The target is the probable transcription termination protein NusA from the DPANN group, or possibly one domain of it.

Target sequence: MTKIKYDTNLIKLISLFETLTRAKVKDCIDSNILMFVVKQGEIGKAIGKKGSNIKRIENVLKRKIKIVEFDDDIEIFVKNLISPLKVENITKEDDTIIISDANNQTKGKLKGRDSQNIKEYKKIVSRYFDIEDIVVK

Starting minibinder sequence: SVPEKYDELIEMLTEETMNAKDPELRQKFLDLLFAVIQARMTIDFNPDPEKTFKILYKKYQELMKKVN

Structure prediction before any mutation:
């Protein structure tokens, strides 16, 4: 579980990110959005004062990026992953992560069209944690 | 020092990449930025990092001739 293979492009992106921010990267995922998962404790360096590091990287690449702080506590990691969405509760029951919120608009945003967002969250979380499913209630 | 020279070039290339209005020139700055970052990260394994720096800096100077 601890080794993910990167192509040359991802290695370059990780190197650029670490050089410009001084933050240690755990993972880089280039999909609908370019996501950097930074090691626990590194989020402040990664973002920079008033988001200055995010802005520099986005301007260099001409791409929007998302920075997510890794946490060994899966509930905290999921909270970080779905940011800026805020939900009432995140719990792990058996091998299923349950995200609970009474607001239907929030639940809709979590799931996305055709459940694409929640499927993507499951893929990302499964890179680091052994889970069967993520459900929205 | 030689590592400091690389760090300065990285900052200059970052600024030029951000500011370039021509997409083709921007890509050339970005490609050079990646090359300088890699050279900086492997500097301890380079028997002549000063020579490598001079080559990279000359490429930077050539690109700067194209900036308006």
């Amino acid at each position: 579980m601890t080794k993910i293979k990167y192509d040359t492009n991802l290695i370059k992106l990780i190197s650029l990110f670490e050089t410009l921010t001084r933050a240690k990267v755990k993972d880089c995922i280039d999909s609908n959005i370019l996501m950097f998962v930074v090691k626990q404790g590194e989020i402040g360096k990664a973002i920079g004062k008033k988001g200055s590091n995010i802005k520099r990287i986005e301007n260099v690449l001409k791409r929007k990026i998302k920075i997510v702080e890794f946490d060994d506590d899966i509930e905290i990691f999921v909270k970080n992953l779905i940011s800026p969405l805020k939900v009432e509760n995140i719990t792990k029951e058996d091998d299923t992560i349950i995200i609970s919120d009474a607001n239907n608009q929030t639940k809709g945003k979590l799931k996305g069209r055709d459940s694409q967002n929640i499927k993507e969250y499951k893929k990302i979380v499964s890179r680091y944690f052994d889970i069967e499913d993520i459900v929205v209630k | 020092s030689v590592p400091e020279k690389y760090d300065e070039l990285i900052e200059m290339l970052t600024e030029e990449t951000m500011n370039a209005k021509d997409p083709e020139l921007r890509q050339k700055f970005l490609d050079l930025l990646f090359a300088v970052i890699q050279a900086r990260m492997t500097i301890d394994f380079n028997p002549d990092p000063e020579k490598t720096f001079k080559i990279l800096y000359k490429k930077y100077q050539e690109l700067m001739k194209k900036v308006n």

All structures and binding effects described here are computed predictions, and none has been measured.

The first candidate swaps E to K at position 11, in helix 1 of the binder, and computed binding goes down. In the parent sequence, meaning the best design so far, E11 forms a salt bridge with target R56. With lysine there, the binder cannot be placed reliably on the target, so its new contacts are unknown. A plausible cost is the exchange of an attractive charge pair for two positive charges. The parent sequence keeps E11.

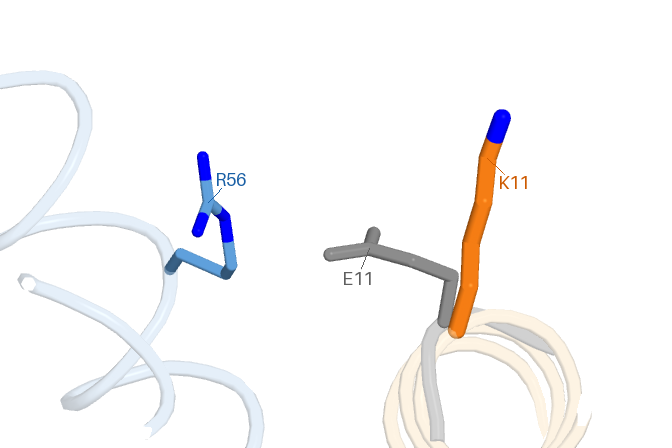
E to K at binder position 11 beside target R56, with the old side chain in gray, the new one in orange and the target residue in blue. Each close-up shows one of several predicted models, with close polar atoms joined by dashes; the description keeps to bonds found in a majority of the models.

Swapping I to L at position 37, in helix 2, is predicted to destabilize the complex. Binder I37 rests against target S15, L16 and T19, which lie together on a helix, whereas the leucine candidate has no dependable docked structure. The two side chains are alike in size and hydrophobicity but branch at different carbons, which suggests that this patch is sensitive to shape. Isoleucine stays.

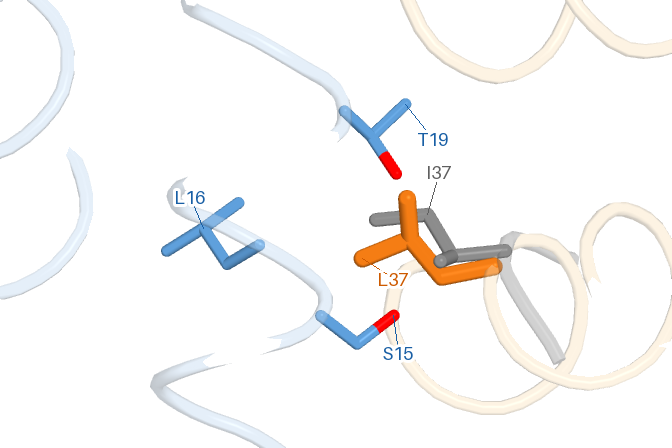
I to L at binder position 37, with target S15, L16 and T19.

With I to L at position 10, in helix 1, computed binding goes down. The parent isoleucine lies against target T19, but the candidate's placement is too uncertain to show what leucine does. Isoleucine branches close to the backbone and may fit the small threonine side chain better. The swap is not carried forward.

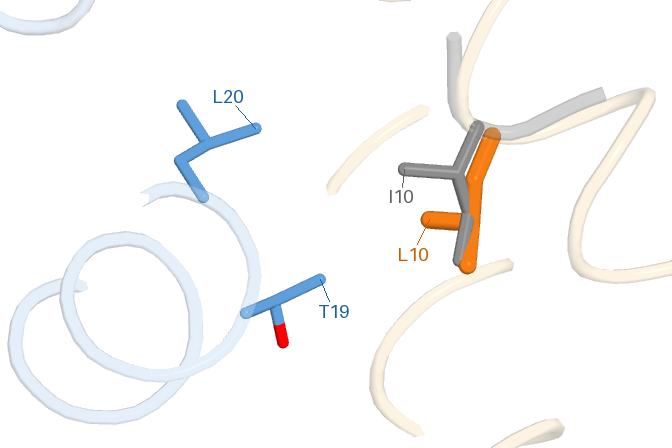
I to L at binder position 10, with target T19 and L20.

The next candidate carries E to K at position 24, in helix 2, and computed binding goes up. Neither the glutamate nor the lysine is in consistent contact with the target, so the contacts do not explain the gain. Reversing a charge could act indirectly, through the binder's own fold or its overall electrostatics. This candidate becomes the parent sequence, and later swaps are made with K24 in place.

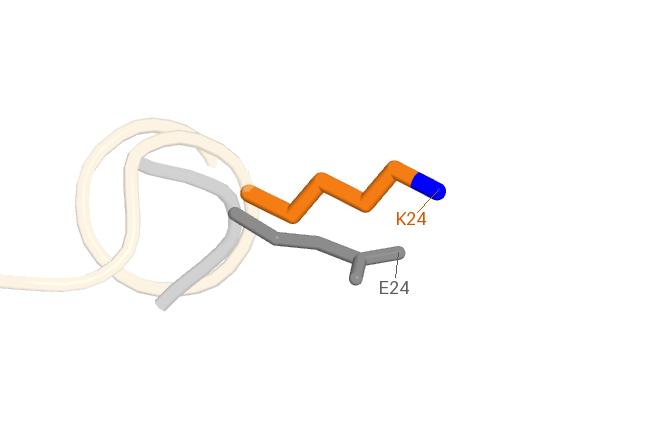
E to K at binder position 24, with no target residue near enough to be drawn.

A swap of Q to H at position 38, also in helix 2, is predicted to destabilize the complex. Although this position directly follows binder I37, neither glutamine nor histidine steadily engages the target. The contacts offer no reason for the loss, though histidine's lower tendency to form helices may contribute. Q38 is retained.

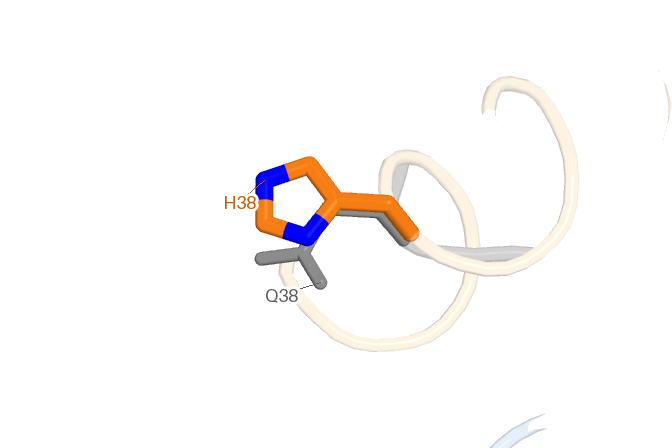
Q to H at binder position 38, with no target residue within drawing range.

For E to A at position 15, in helix 1, computed binding goes down. Binder E15 only grazes target R56, and alanine has no lasting contact with the target. Opposite charges attract even without close packing, so the glutamate may help by keeping negative charge near the arginine. The parent sequence is unchanged.

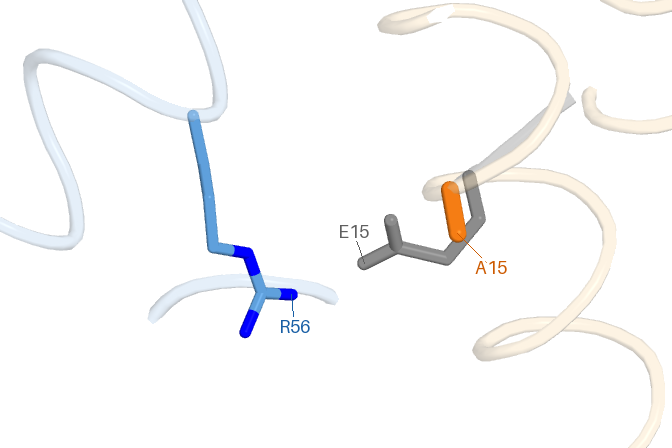
E to A at binder position 15, with target R56.

Changing R to H at position 26, in helix 2, is predicted to stabilize the complex. Like the arginine before it, histidine forms a hydrogen bond to the backbone of target V60 and lies against target K62, a loop residue. The difference appears elsewhere, as binder M18 gains a backbone hydrogen bond to target K62. The shorter, mostly neutral histidine may let this edge of the interface settle more closely, while also removing a positive charge from beside the target lysine. H26 joins K24 in the parent sequence.

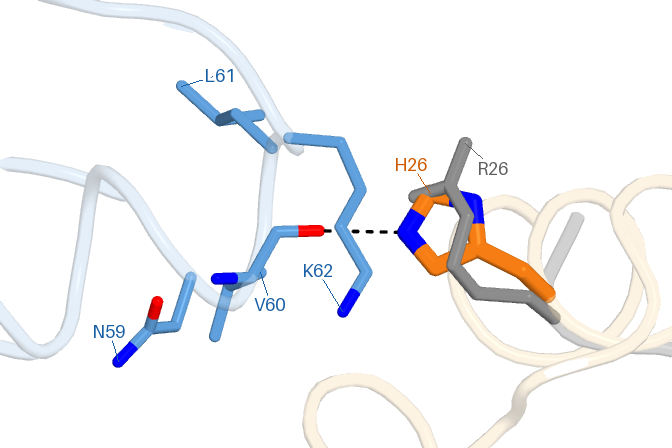
R to H at binder position 26, with target N59, V60, L61 and K62.

After a swap of L to A at position 13, in helix 1 of the binder, computed binding is about the same. Neither side chain makes a persistent contact with the target. Neighboring binder T14 loses its packing against target R56, apparently at little cost. With no clear gain, the parent sequence keeps its leucine.

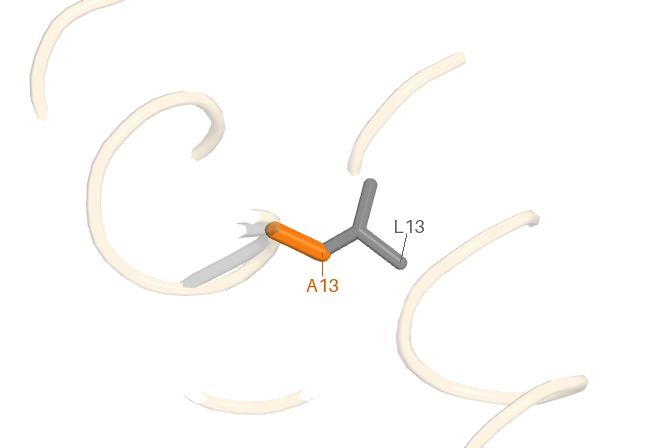
L to A at binder position 13, with no target residue close enough to show.

When the swap is I to M at position 37, computed binding goes down sharply. Methionine still reaches target S15 and L16 but no longer meets T19. The disturbance also spreads along both binder helices: I10 loses target T19, T14 loses target R56, and L33 loses target L16. Together with the leucine result, this suggests that the compact, β-branched shape of isoleucine helps seat the binder, and that hydrophobicity alone is not enough. I37 remains.

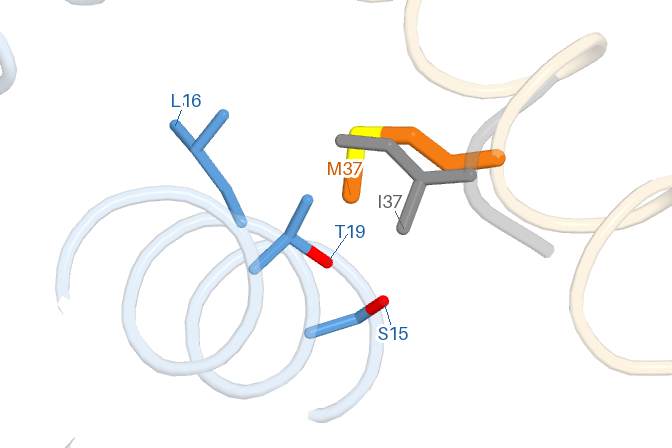
I to M at binder position 37, with target S15, L16 and T19.

The candidate with F to N at position 34, in helix 2, is predicted to destabilize the complex strongly. Binder F34 lies against target K12 and L16, while asparagine retains only the contact with K12. An aromatic ring can cover both a leucine and the hydrocarbon stem of a lysine, and a small polar amide probably leaves much of that surface uncovered. The swap is dropped.

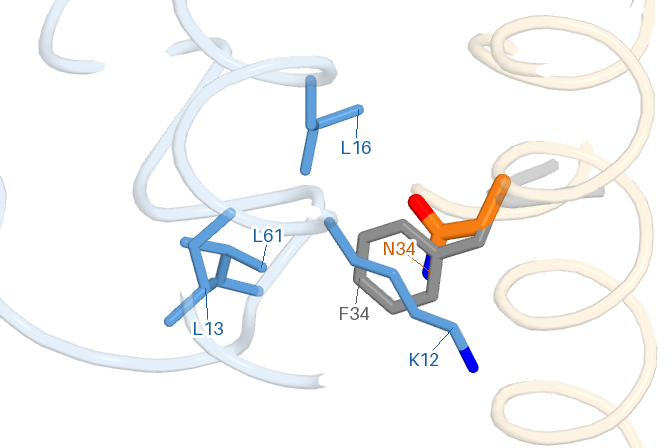
F to N at binder position 34, with target K12, L13, L16 and L61.

With F to L at position 34, computed binding goes down by a large margin. Leucine touches target K12 and L16 just as phenylalanine does, so the identity of the contacts does not account for the loss. The broad, flat ring may cover those same residues more fully than a smaller aliphatic side chain can. The parent sequence keeps F34.

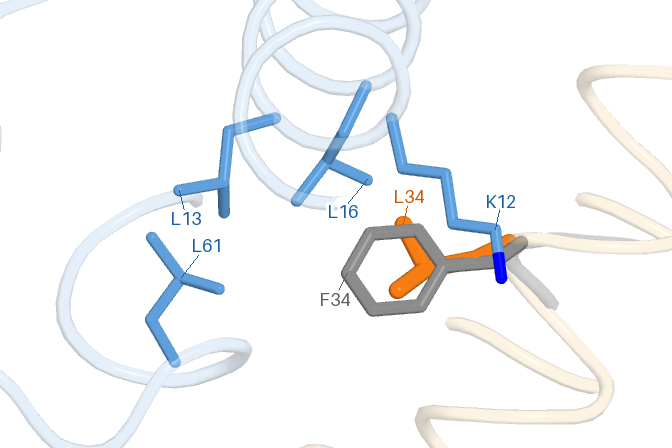
F to L at binder position 34, with target K12, L13, L16 and L61.

Swapping H to N at position 26 is predicted to destabilize the complex greatly. The hydrogen bond to the backbone of target V60 disappears, and the packing against target K62 dwindles to a glancing touch. Asparagine can donate hydrogen bonds, as histidine and arginine can, but it is shorter than either. The position therefore seems to need a donor with enough reach to meet the target backbone. H26 stays in place.

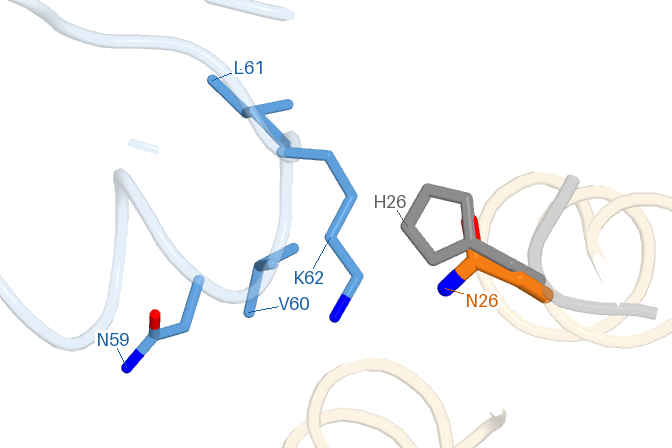
H to N at binder position 26, with target N59, V60, L61 and K62.

Another candidate carries F to R at position 34, and computed binding goes down steeply. Whereas the parent ring sits on target K12 and L16, no trustworthy bound arrangement emerges for arginine. It is a large residue, but it would bring a positive charge next to the target lysine and a strongly polar group onto the leucine, either of which could be costly. The swap is not kept.

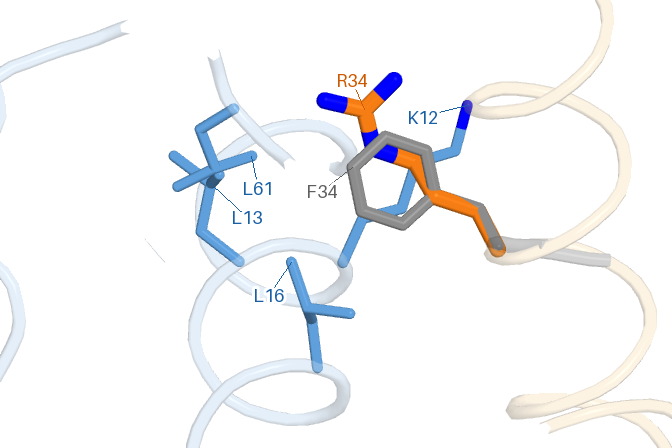
F to R at binder position 34, with the variant laid onto the earlier design's pose beside target K12, L13, L16 and L61.

A swap of F to D at position 34 is predicted to destabilize the complex severely. The position of this candidate on the target is uncertain, so no new contacts can be assigned. Aspartate could in principle pair with target K12, but any such attraction appears insufficient to replace the ring's nonpolar packing against K12 and L16. Phenylalanine stays, having fared far better than polar, aliphatic, basic and acidic replacements.

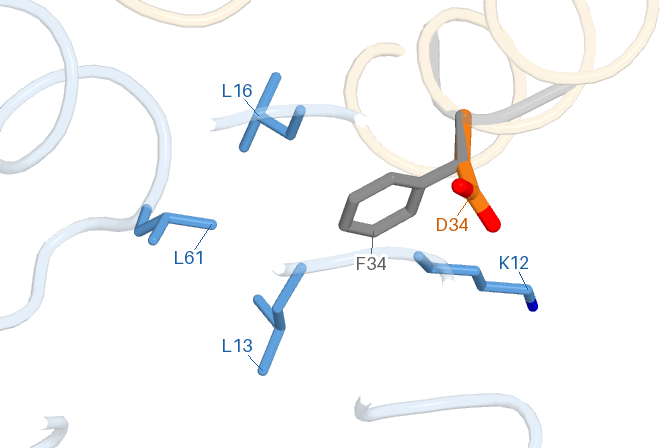
F to D at binder position 34, with the variant overlaid on the earlier design's pose beside target K12, L13, L16 and L61.

The swap of E to K at position 11 recurs, now in a parent sequence containing K24 and H26, and computed binding is essentially unchanged. In this parent, E11 merely brushes target R56, and the lysine makes no regular contact with the target. There is no salt bridge to lose here, which may explain why the same swap is costly in the starting design and neutral in this one. The effect of a swap can thus depend on the sequence around it. E11 is retained.

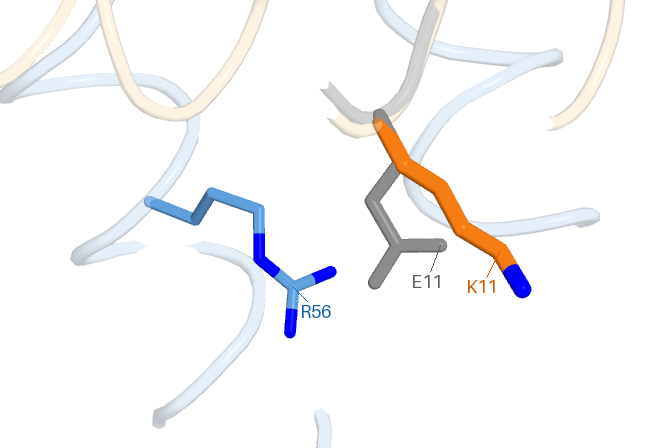
E to K at binder position 11, with target R56.

With M to R at position 41, in helix 2, computed binding goes up. Methionine lies against target S15, and arginine preserves that contact while adding a salt bridge to target E18. Its long hydrocarbon stem can plausibly stand in for methionine, leaving the charged tip to reach an acidic partner. R41 is taken into the parent sequence.

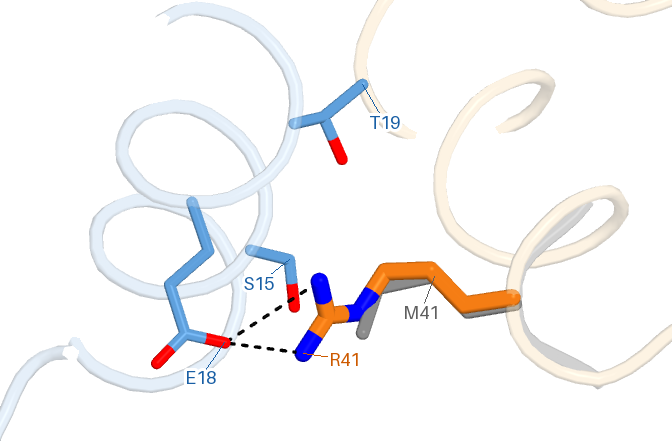
M to R at binder position 41, with target S15, E18 and T19.

The best design overall combines E to K at position 24, R to H at position 26 and M to R at position 41. Relative to the starting design, its computed binding goes up substantially, and its interface is predicted with confidence.

Final minibinder sequence: SVPEKYDELIEMLTEETMNAKDPKLHQKFLDLLFAVIQARRTIDFNPDPEKTFKILYKKYQELMKKVN

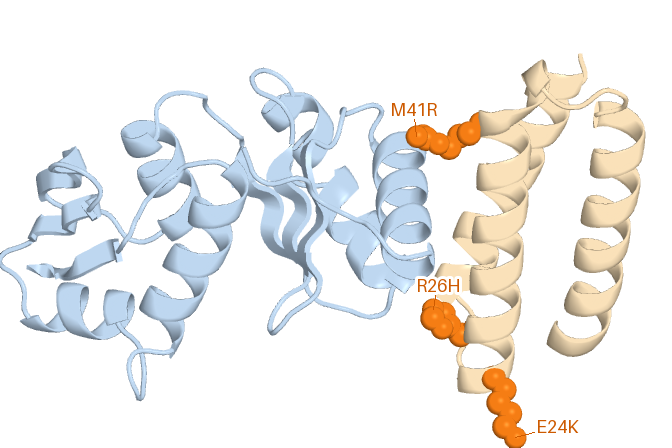
The whole final complex, with the target in pale blue, the binder in pale orange and the side chains that differ from the start (K24, H26 and R41) as orange spheres.

Against this target, the predictions favor a closely fitted nonpolar center with polar interactions at its edges. In binder helix 2, F34 covers target K12 and L16, I37 meets target S15, L16 and T19, and L30 and L33 rest on target L61 and L16, respectively. In binder helix 1, I10 contacts target T19, T14 contacts target L20 and R56, T17 contacts target V60, and M18 spans target R56, N59 and V60. Among the side chains tried, the preferred ones are an aromatic ring at position 34 and β-branched isoleucine at positions 10 and 37. Positions 14, 17, 18, 30 and 33 are not varied, so their preferences remain open.

At the edges, the predictions favor histidine at binder position 26, where it reaches the backbone of target V60, and arginine at position 41, where it pairs with target E18. They also favor acidic residues near target R56: glutamate at position 15 and, less consistently, at position 11, whose salt bridge is present in the final design. Lysine at position 24 and glutamine at position 38 are preferred over the alternatives tried, for reasons the contacts do not reveal. The changes they disfavor most clearly are removing the ring at position 34, shortening position 26 to asparagine and placing methionine at position 37. Even the seemingly conservative swap of isoleucine to leucine, at position 10 or 37, is predicted to destabilize the complex.